# A minibinder at the surface of RuvC

The starting design was a 79-residue minibinder that rested its first and third helices against the crossover junction endodeoxyribonuclease RuvC from the Parcubacteria group. Every structure and binding outcome described here was predicted by computation, and none was measured.

Target sequence: MNTPINSSSTSFLRRQTKPKKIVLGIDPGLGRMGYAVLAGTLSQPKILTVGCLETSSKLVHGQRLVALSSGVQKILRQYKPTIIAIEKLYFSKNVKTALQVAEARGAIMLELTQGKCPIVELSPQAVKLAATGVGNADKLMVQKMLKLIFKLKQVPKPDDAADALAVALCGLSQIK

Starting binder sequence: MSEDDENLSDEEVRSRAIFLTKKVQRKIFGGGGKSKLSLEEKKKIIEELFKGRPKRVRSLVLSILMDMYPDEGFDQVVQ

The predicted pose of the binder on its target:
Amino acid sequence: MNTPINSSSTSFLRRQTKPKKIVLGIDPGLGRMGYAVLAGTLSQPKILTVGCLETSSKLVHGQRLVALSSGVQKILRQYKPTIIAIEKLYFSKNVKTALQVAEARGAIMLELTQGKCPIVELSPQAVKLAATGVGNADKLMVQKMLKLIFKLKQVPKPDDAADALAVALCGLSQIK
Amino acid sequence: MSEDDENLSDEEVRSRAIFLTKKVQRKIFGGGGKSKLSLEEKKKIIEELFKGRPKRVRSLVLSILMDMYPDEGFDQVVQ
């Protein structure tokens, strides 16, 4: 319970001038979509939530896309981000995986776009640079910096959640 | 000015240390891949970036760098 903002923290925010910067970060995927919501500033970022949306492999593909879209809609309603950060599609060597991720990303993008919140698409290099100062950092280095920046005992699990946290941090760094 | 050290909260020291760590990372490792700088070149960069920074901030940055880059010789940098 040392990472997520609970309901009492939400009450506190309502009594103060709300920060204008609420960033939703998304790591797209069909079976698992990582998400993170940040408030605050780059020097003092706060995690409001971090986790994953999972869709059952027992659902037919279209139904998985509907479940994914519905989950994104709930996140948007609950957290009302002022900006959304999503990583640009990076092709893997596995063609089947790349197609599934692209279709999931399309469904996610459709839902995000209907929310009319500005969307920033971020390169993997930009995400690494925001977390570590080095655009070609490896995953371990990014994870170490996330632990440091957010005062975490452990990086959020699964990796997709941690990836979304890095994306959200990068999105926060884009707001001047 | 090192006299500001004792008046900084732990959170301020941490925030400044994270920011400075990213500057060091960019200067030493940002040239596209692993650093090819000698230890003496790294020391010079660190000395310049640390100029005027509170001692608690500089010490925390070195601790972070030693943890993140155990084989880069940061354990031999002295405040």

Helix 1 of the binder supplied most of the contacts. Its R14, S15 and K22 formed hydrogen bonds to the target backbone at L148, S43 and A130, respectively, while its I18 lay against target L148 and I149. From helix 3, I64 touched target L148 and M68 met target M141 and M145. Binder Y69, in the following loop, also leaned on M141.

## Helix 1 beside target L148 and K151

The first candidate replaced binder R with L at position 14 and was predicted to diminish binding sharply. The arginine had hydrogen-bonded to the backbone of target L148 and rested against K151, despite their shared positive charge. The variant could not be placed reliably on the target. A leucine side chain cannot form that hydrogen bond, which may explain the loss.

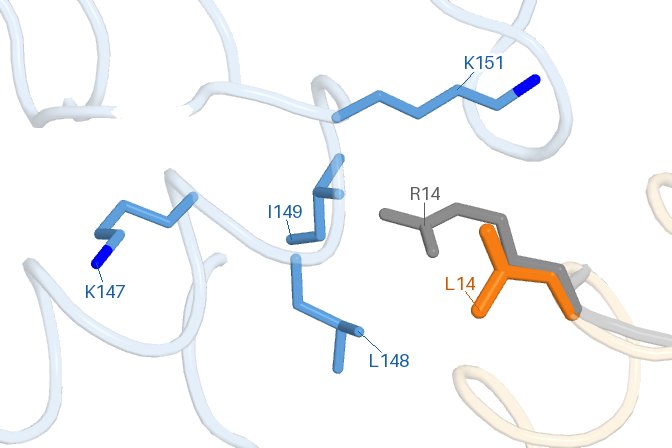
R to L at position 14, overlaid on the parent's pose, with the old side chain in gray, the new one in orange and target K147, L148, I149 and K151 in blue. Dashes in these pictures mark polar contacts in a single prediction; the text goes by what most predictions agree on, which may be fewer bonds.

Replacing R with N at position 14 diminished predicted binding. The asparagine only grazed target L148 and K151, and the hydrogen bond was gone. Polarity alone was apparently insufficient, perhaps because this short side chain could not reach the backbone.

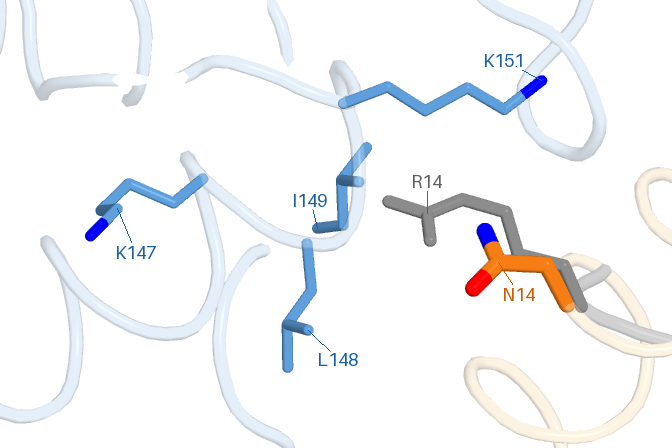
R to N at position 14, beside target K147, L148, I149 and K151.

## Facing the target's methionines and L148

In helix 3, I to L at position 64 was predicted to diminish binding. Both side chains lay against target L148, and binder E11 gained a contact with target K151. The two isomers branch at different carbons and can fit a surface differently, but the contacts did not explain the result.

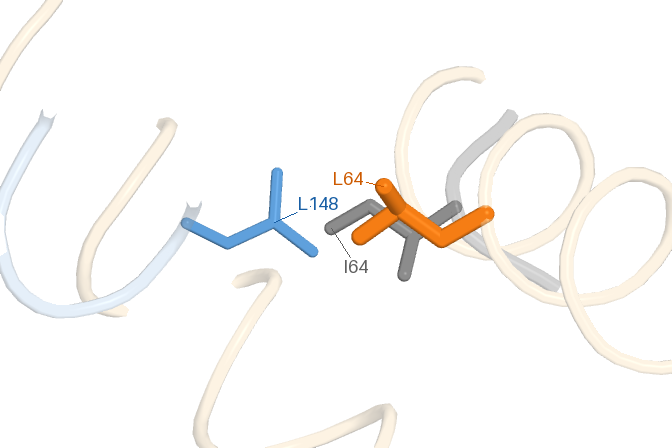
I to L at position 64, next to target L148.

Predicted binding was greatly diminished by Q to E at position 25, in helix 1. The glutamine had sat at the fringe of target T132, G133, V134, M141 and M145, and the variant yielded no trustworthy complex. Glutamate has nearly the same shape, so the likely difficulty was its charge, which is costly to draw out of water beside uncharged side chains and backbone carbonyls.

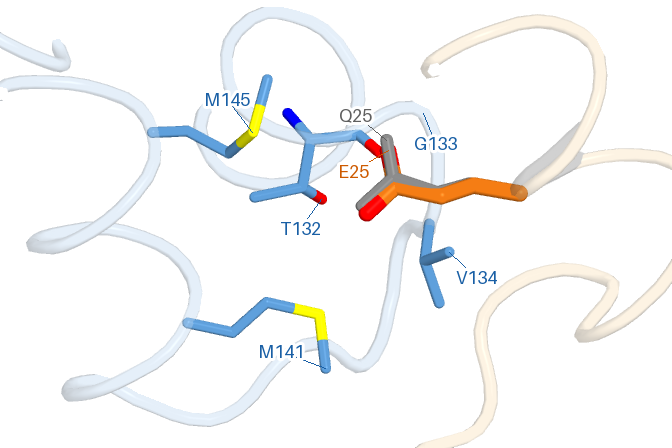
Q to E at position 25, overlaid on the parent's pose near target T132, G133, V134, M141 and M145.

The candidate with I to D at position 18 was also predicted to diminish binding severely. The isoleucine had nestled against target L148 and I149, whereas the aspartate variant had no dependable placement. Putting a short, charged group against two nonpolar side chains probably both removed hydrophobic packing and left the charge without a partner.

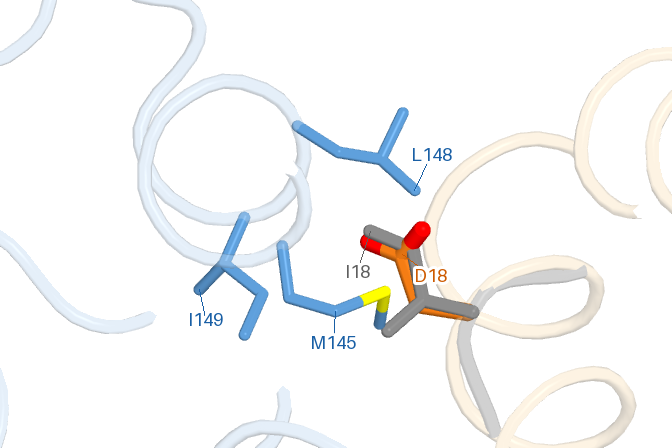
I to D at position 18, superimposed on the parent's pose with target M145, L148 and I149.

## Around target K151 and K144

E to A at position 11, in helix 1, left predicted binding essentially unchanged. The glutamate had only brushed target Q44 and K151, and alanine kept a faint contact with Q44. The acidic side chain seemed to contribute little in this setting, and the starting design remained the parent sequence.

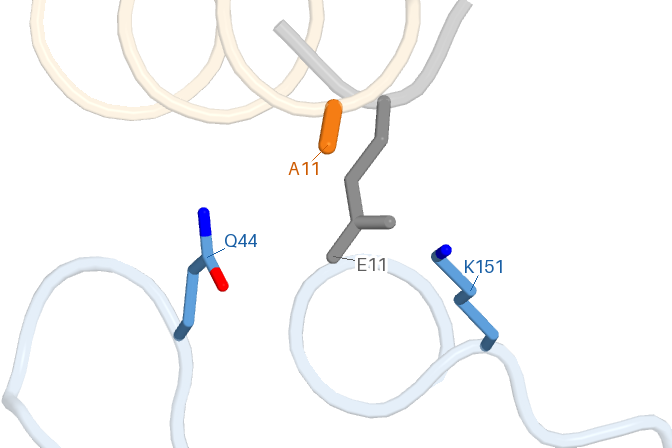
E to A at position 11, near target Q44 and K151.

R to H at position 14 was predicted to boost binding. Like arginine, histidine hydrogen-bonded to the backbone of target L148 and lay against K151, but, being mostly neutral, it did not set a positive charge beside that lysine. Binder T21 also gained a contact with target M145. A reading that fits leucine and asparagine too is that removing the repulsion helped only when the hydrogen bond survived. This candidate became the parent sequence.

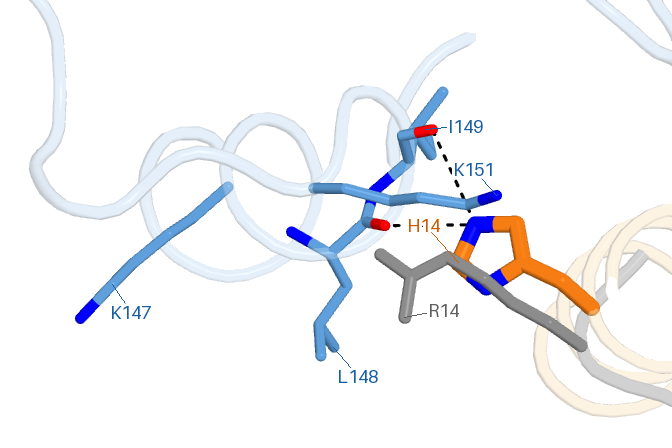
R to H at position 14, beside target K147, L148, I149 and K151.

On the new parent, D to S at position 67 in helix 3 diminished predicted binding. Both side chains made only marginal contact with target K144, so direct contacts offered no explanation. The aspartate may have attracted that lysine from a distance, as opposite charges can without forming a salt bridge.

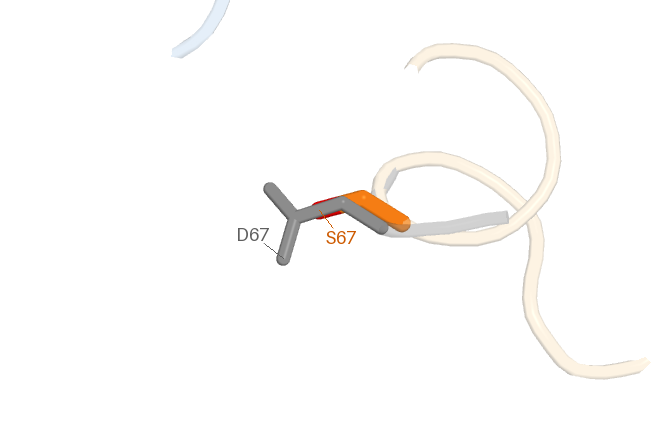
D to S at position 67, with no target residue close enough to be drawn.

With E to L at position 11, computed binding was strongly diminished. The glutamate had lain at the edge of target Q44 and K151, and the variant's position on the target was uncertain. Since alanine had been tolerated, leucine's nonpolar bulk may have been the problem. However, alanine was tested alongside binder R14, and the glutamate could have mattered more once H14 was present.

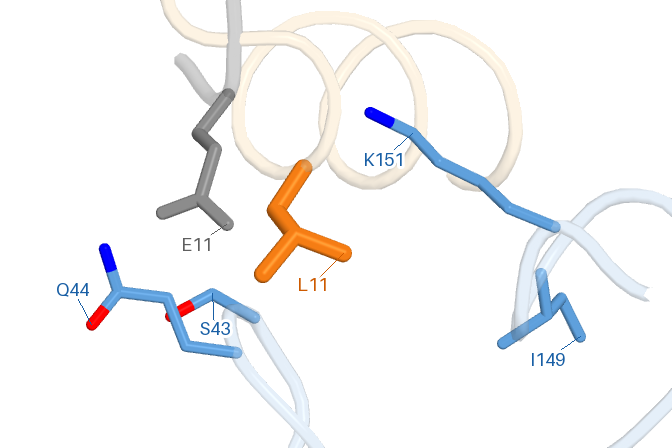
E to L at position 11, overlaid on the parent's pose near target S43, Q44, I149 and K151.

The replacement M to L at position 68, in helix 3, boosted predicted binding. In the parent, methionine touched target M141, M145 and L148. Leucine kept M141 and L148 and exchanged M145 for K144, while binder I64 lost its contact with target L148. Leucine is less flexible than methionine and may have settled onto this nonpolar patch at a smaller cost in freedom of motion. The parent sequence now carried both H14 and L68.

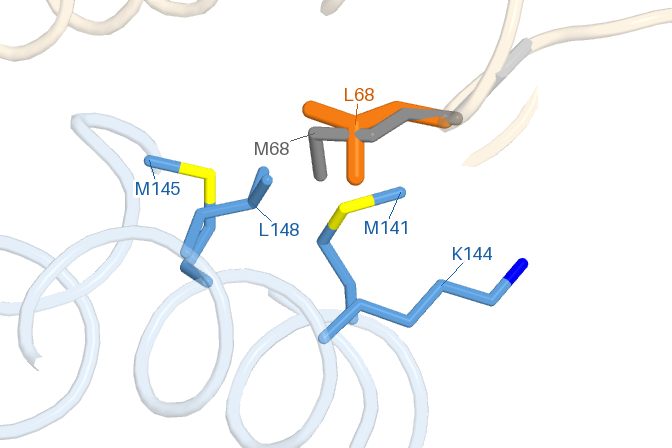
M to L at position 68, among target M141, K144, M145 and L148.

## Along the target loop at G133 and V134

G to F at position 30, in a binder loop, made no appreciable difference to predicted binding. Glycine had skimmed target V134, and phenylalanine came only loosely into contact with V134 and N136. The large ring apparently found no pocket to fill, and it was not retained.

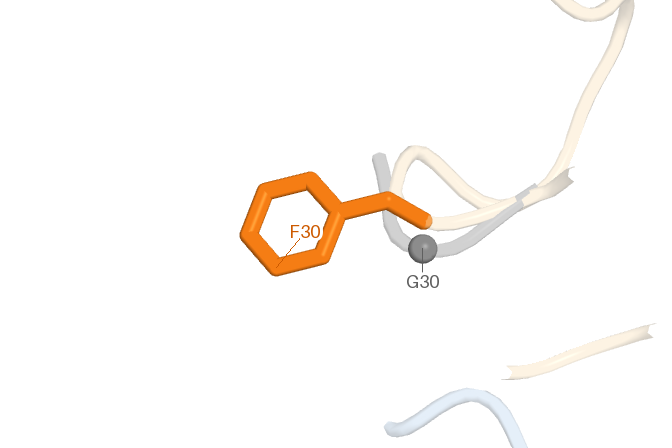
G to F at position 30, with no target residue near enough to appear.

R to V at position 26, in helix 1, was predicted to diminish binding markedly. Arginine had lightly touched target L129, G133 and V134. Valine sat more closely against G133 and V134, but binder K22 lost its contact with target A131. These changes did not readily account for so large an effect. Valine favors helices less than arginine does and lacks its charge, and either difference could have contributed.

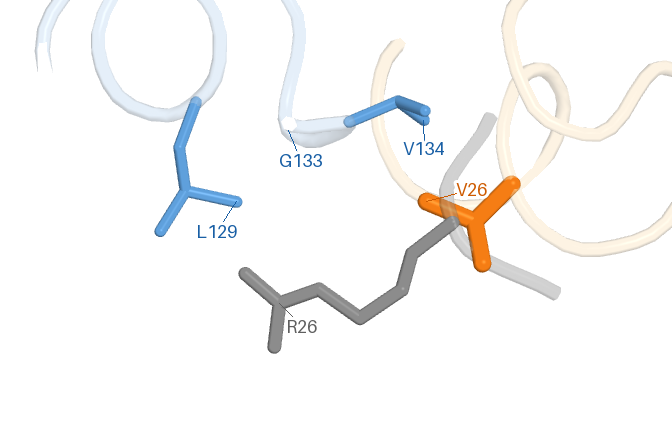
R to V at position 26, near target L129, G133 and V134.

## Helix 1's polar contacts and the helix 3 patch

Predicted binding held steady with S to H at position 15. Serine had both touched target S43 and hydrogen-bonded to its backbone, while histidine kept the contact without the bond. Either that bond was worth little or the larger ring made up for it. The parent kept serine.

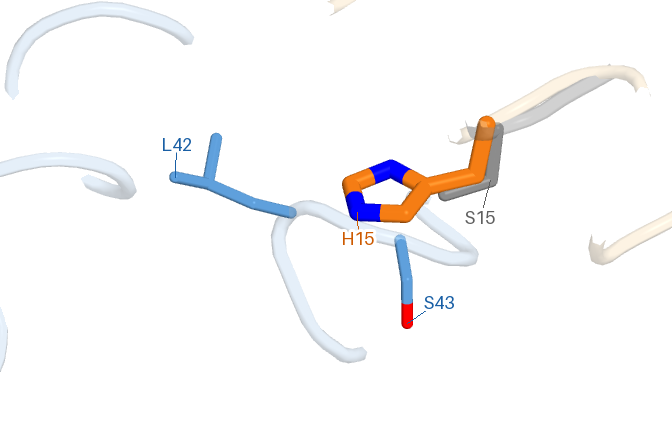
S to H at position 15, beside target L42 and S43.

The candidate carrying Q to S at position 25 was predicted to bind about as well as the parent. By this stage, the parent's glutamine rested on target T132 and hydrogen-bonded to its backbone. Serine scarcely reached T132 and V134, and binder K22 lost its contact with target A131. These interactions seemed dispensable, which also suggests that losing the A131 contact was not enough to explain the valine result at position 26. Serine was not carried forward.

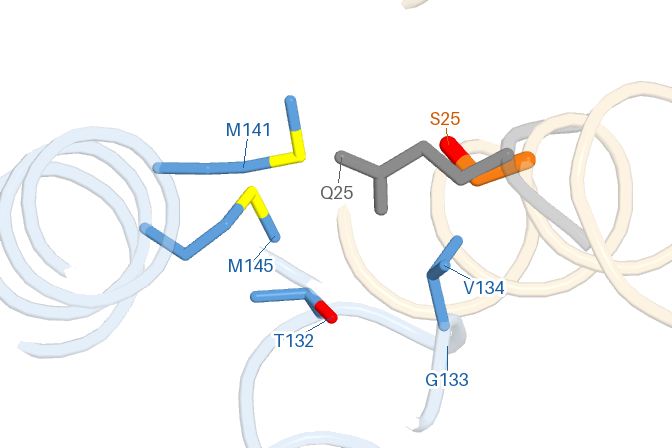
Q to S at position 25, with target T132, G133, V134, M141 and M145.

Changing L to I at position 68 had a neutral effect on modelled binding. Isoleucine preserved leucine's contacts with target M141 and K144 but not the one with L148. The patch appeared to accept either branched hydrophobic side chain, and leucine stayed in the parent sequence.

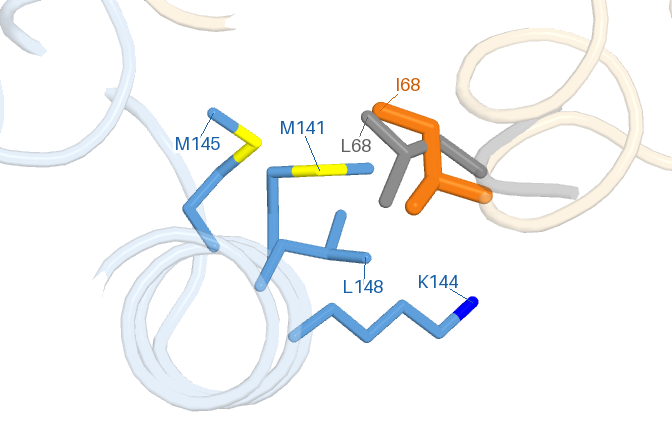
L to I at position 68, among target M141, K144, M145 and L148.

Q to A at position 25 was predicted neither to boost nor to diminish binding. Alanine gave up the hydrogen bond to target T132 and made only glancing contact with T132 and V134. Elsewhere, binder I64 regained target L148 and binder K22 lost target A131. Together with the serine and glutamate results, this suggested that the position tolerated a smaller side chain far better than a negative charge, although glutamate had been tested on the starting design. The parent was unchanged.

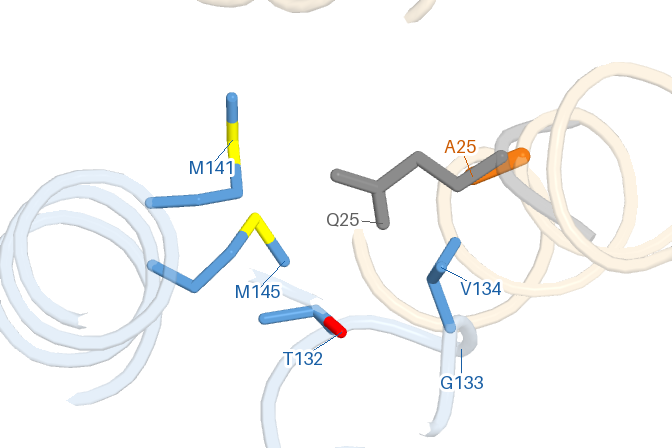
Q to A at position 25, with target T132, G133, V134, M141 and M145.

## The interface as a whole

The best design combined R to H at position 14 with M to L at position 68. Together, these replacements were predicted to boost binding greatly over the start, and the interface was modelled with confidence.

Final binder sequence: MSEDDENLSDEEVHSRAIFLTKKVQRKIFGGGGKSKLSLEEKKKIIEELFKGRPKRVRSLVLSILMDLYPDEGFDQVVQ

Several unchanged residues had contacts absent from the starting model. Binder E11 formed a salt bridge with target K151, binder Q25 hydrogen-bonded to the backbone of target T132, and the binder loop at G31 and G32 made backbone hydrogen bonds to target N136.

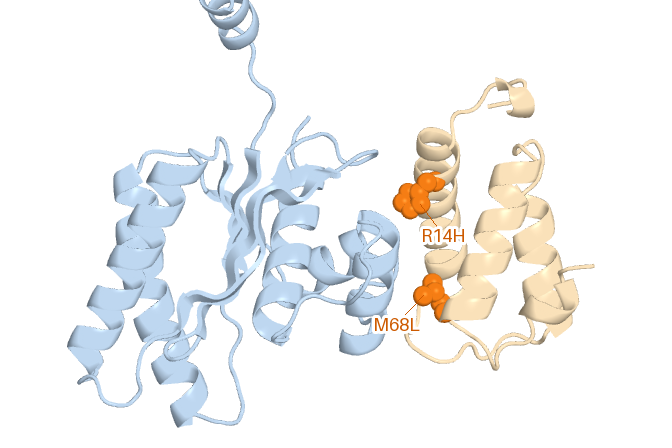
The whole final complex, with the target in pale blue, the binder in pale orange and the side chains that differ from the start, H14 and L68, as orange spheres.

The predictions favored a binder that covered the target's nonpolar stretch of M141, M145, L148 and I149 and flanked it with hydrogen bonds to the target backbone. On the binder, that meant hydrophobic isoleucine at position 18, leucine or isoleucine at 68, and isoleucine over leucine at 64. Position 14 did best with histidine, which reached the backbone of target L148 without putting a like charge beside K151. Binder K22 and Y69 contacted the target in both the starting and final models, but neither was ever replaced, so their importance was untested.

The predictions also favored keeping binder R26 and D67 despite their sparse contacts, and left some freedom at position 15, at 30 and, among neutral side chains, at 25. They argued against a negative charge at 18 or 25, leucine at 11, valine at 26, and side chains at 14 that gave up the backbone hydrogen bond.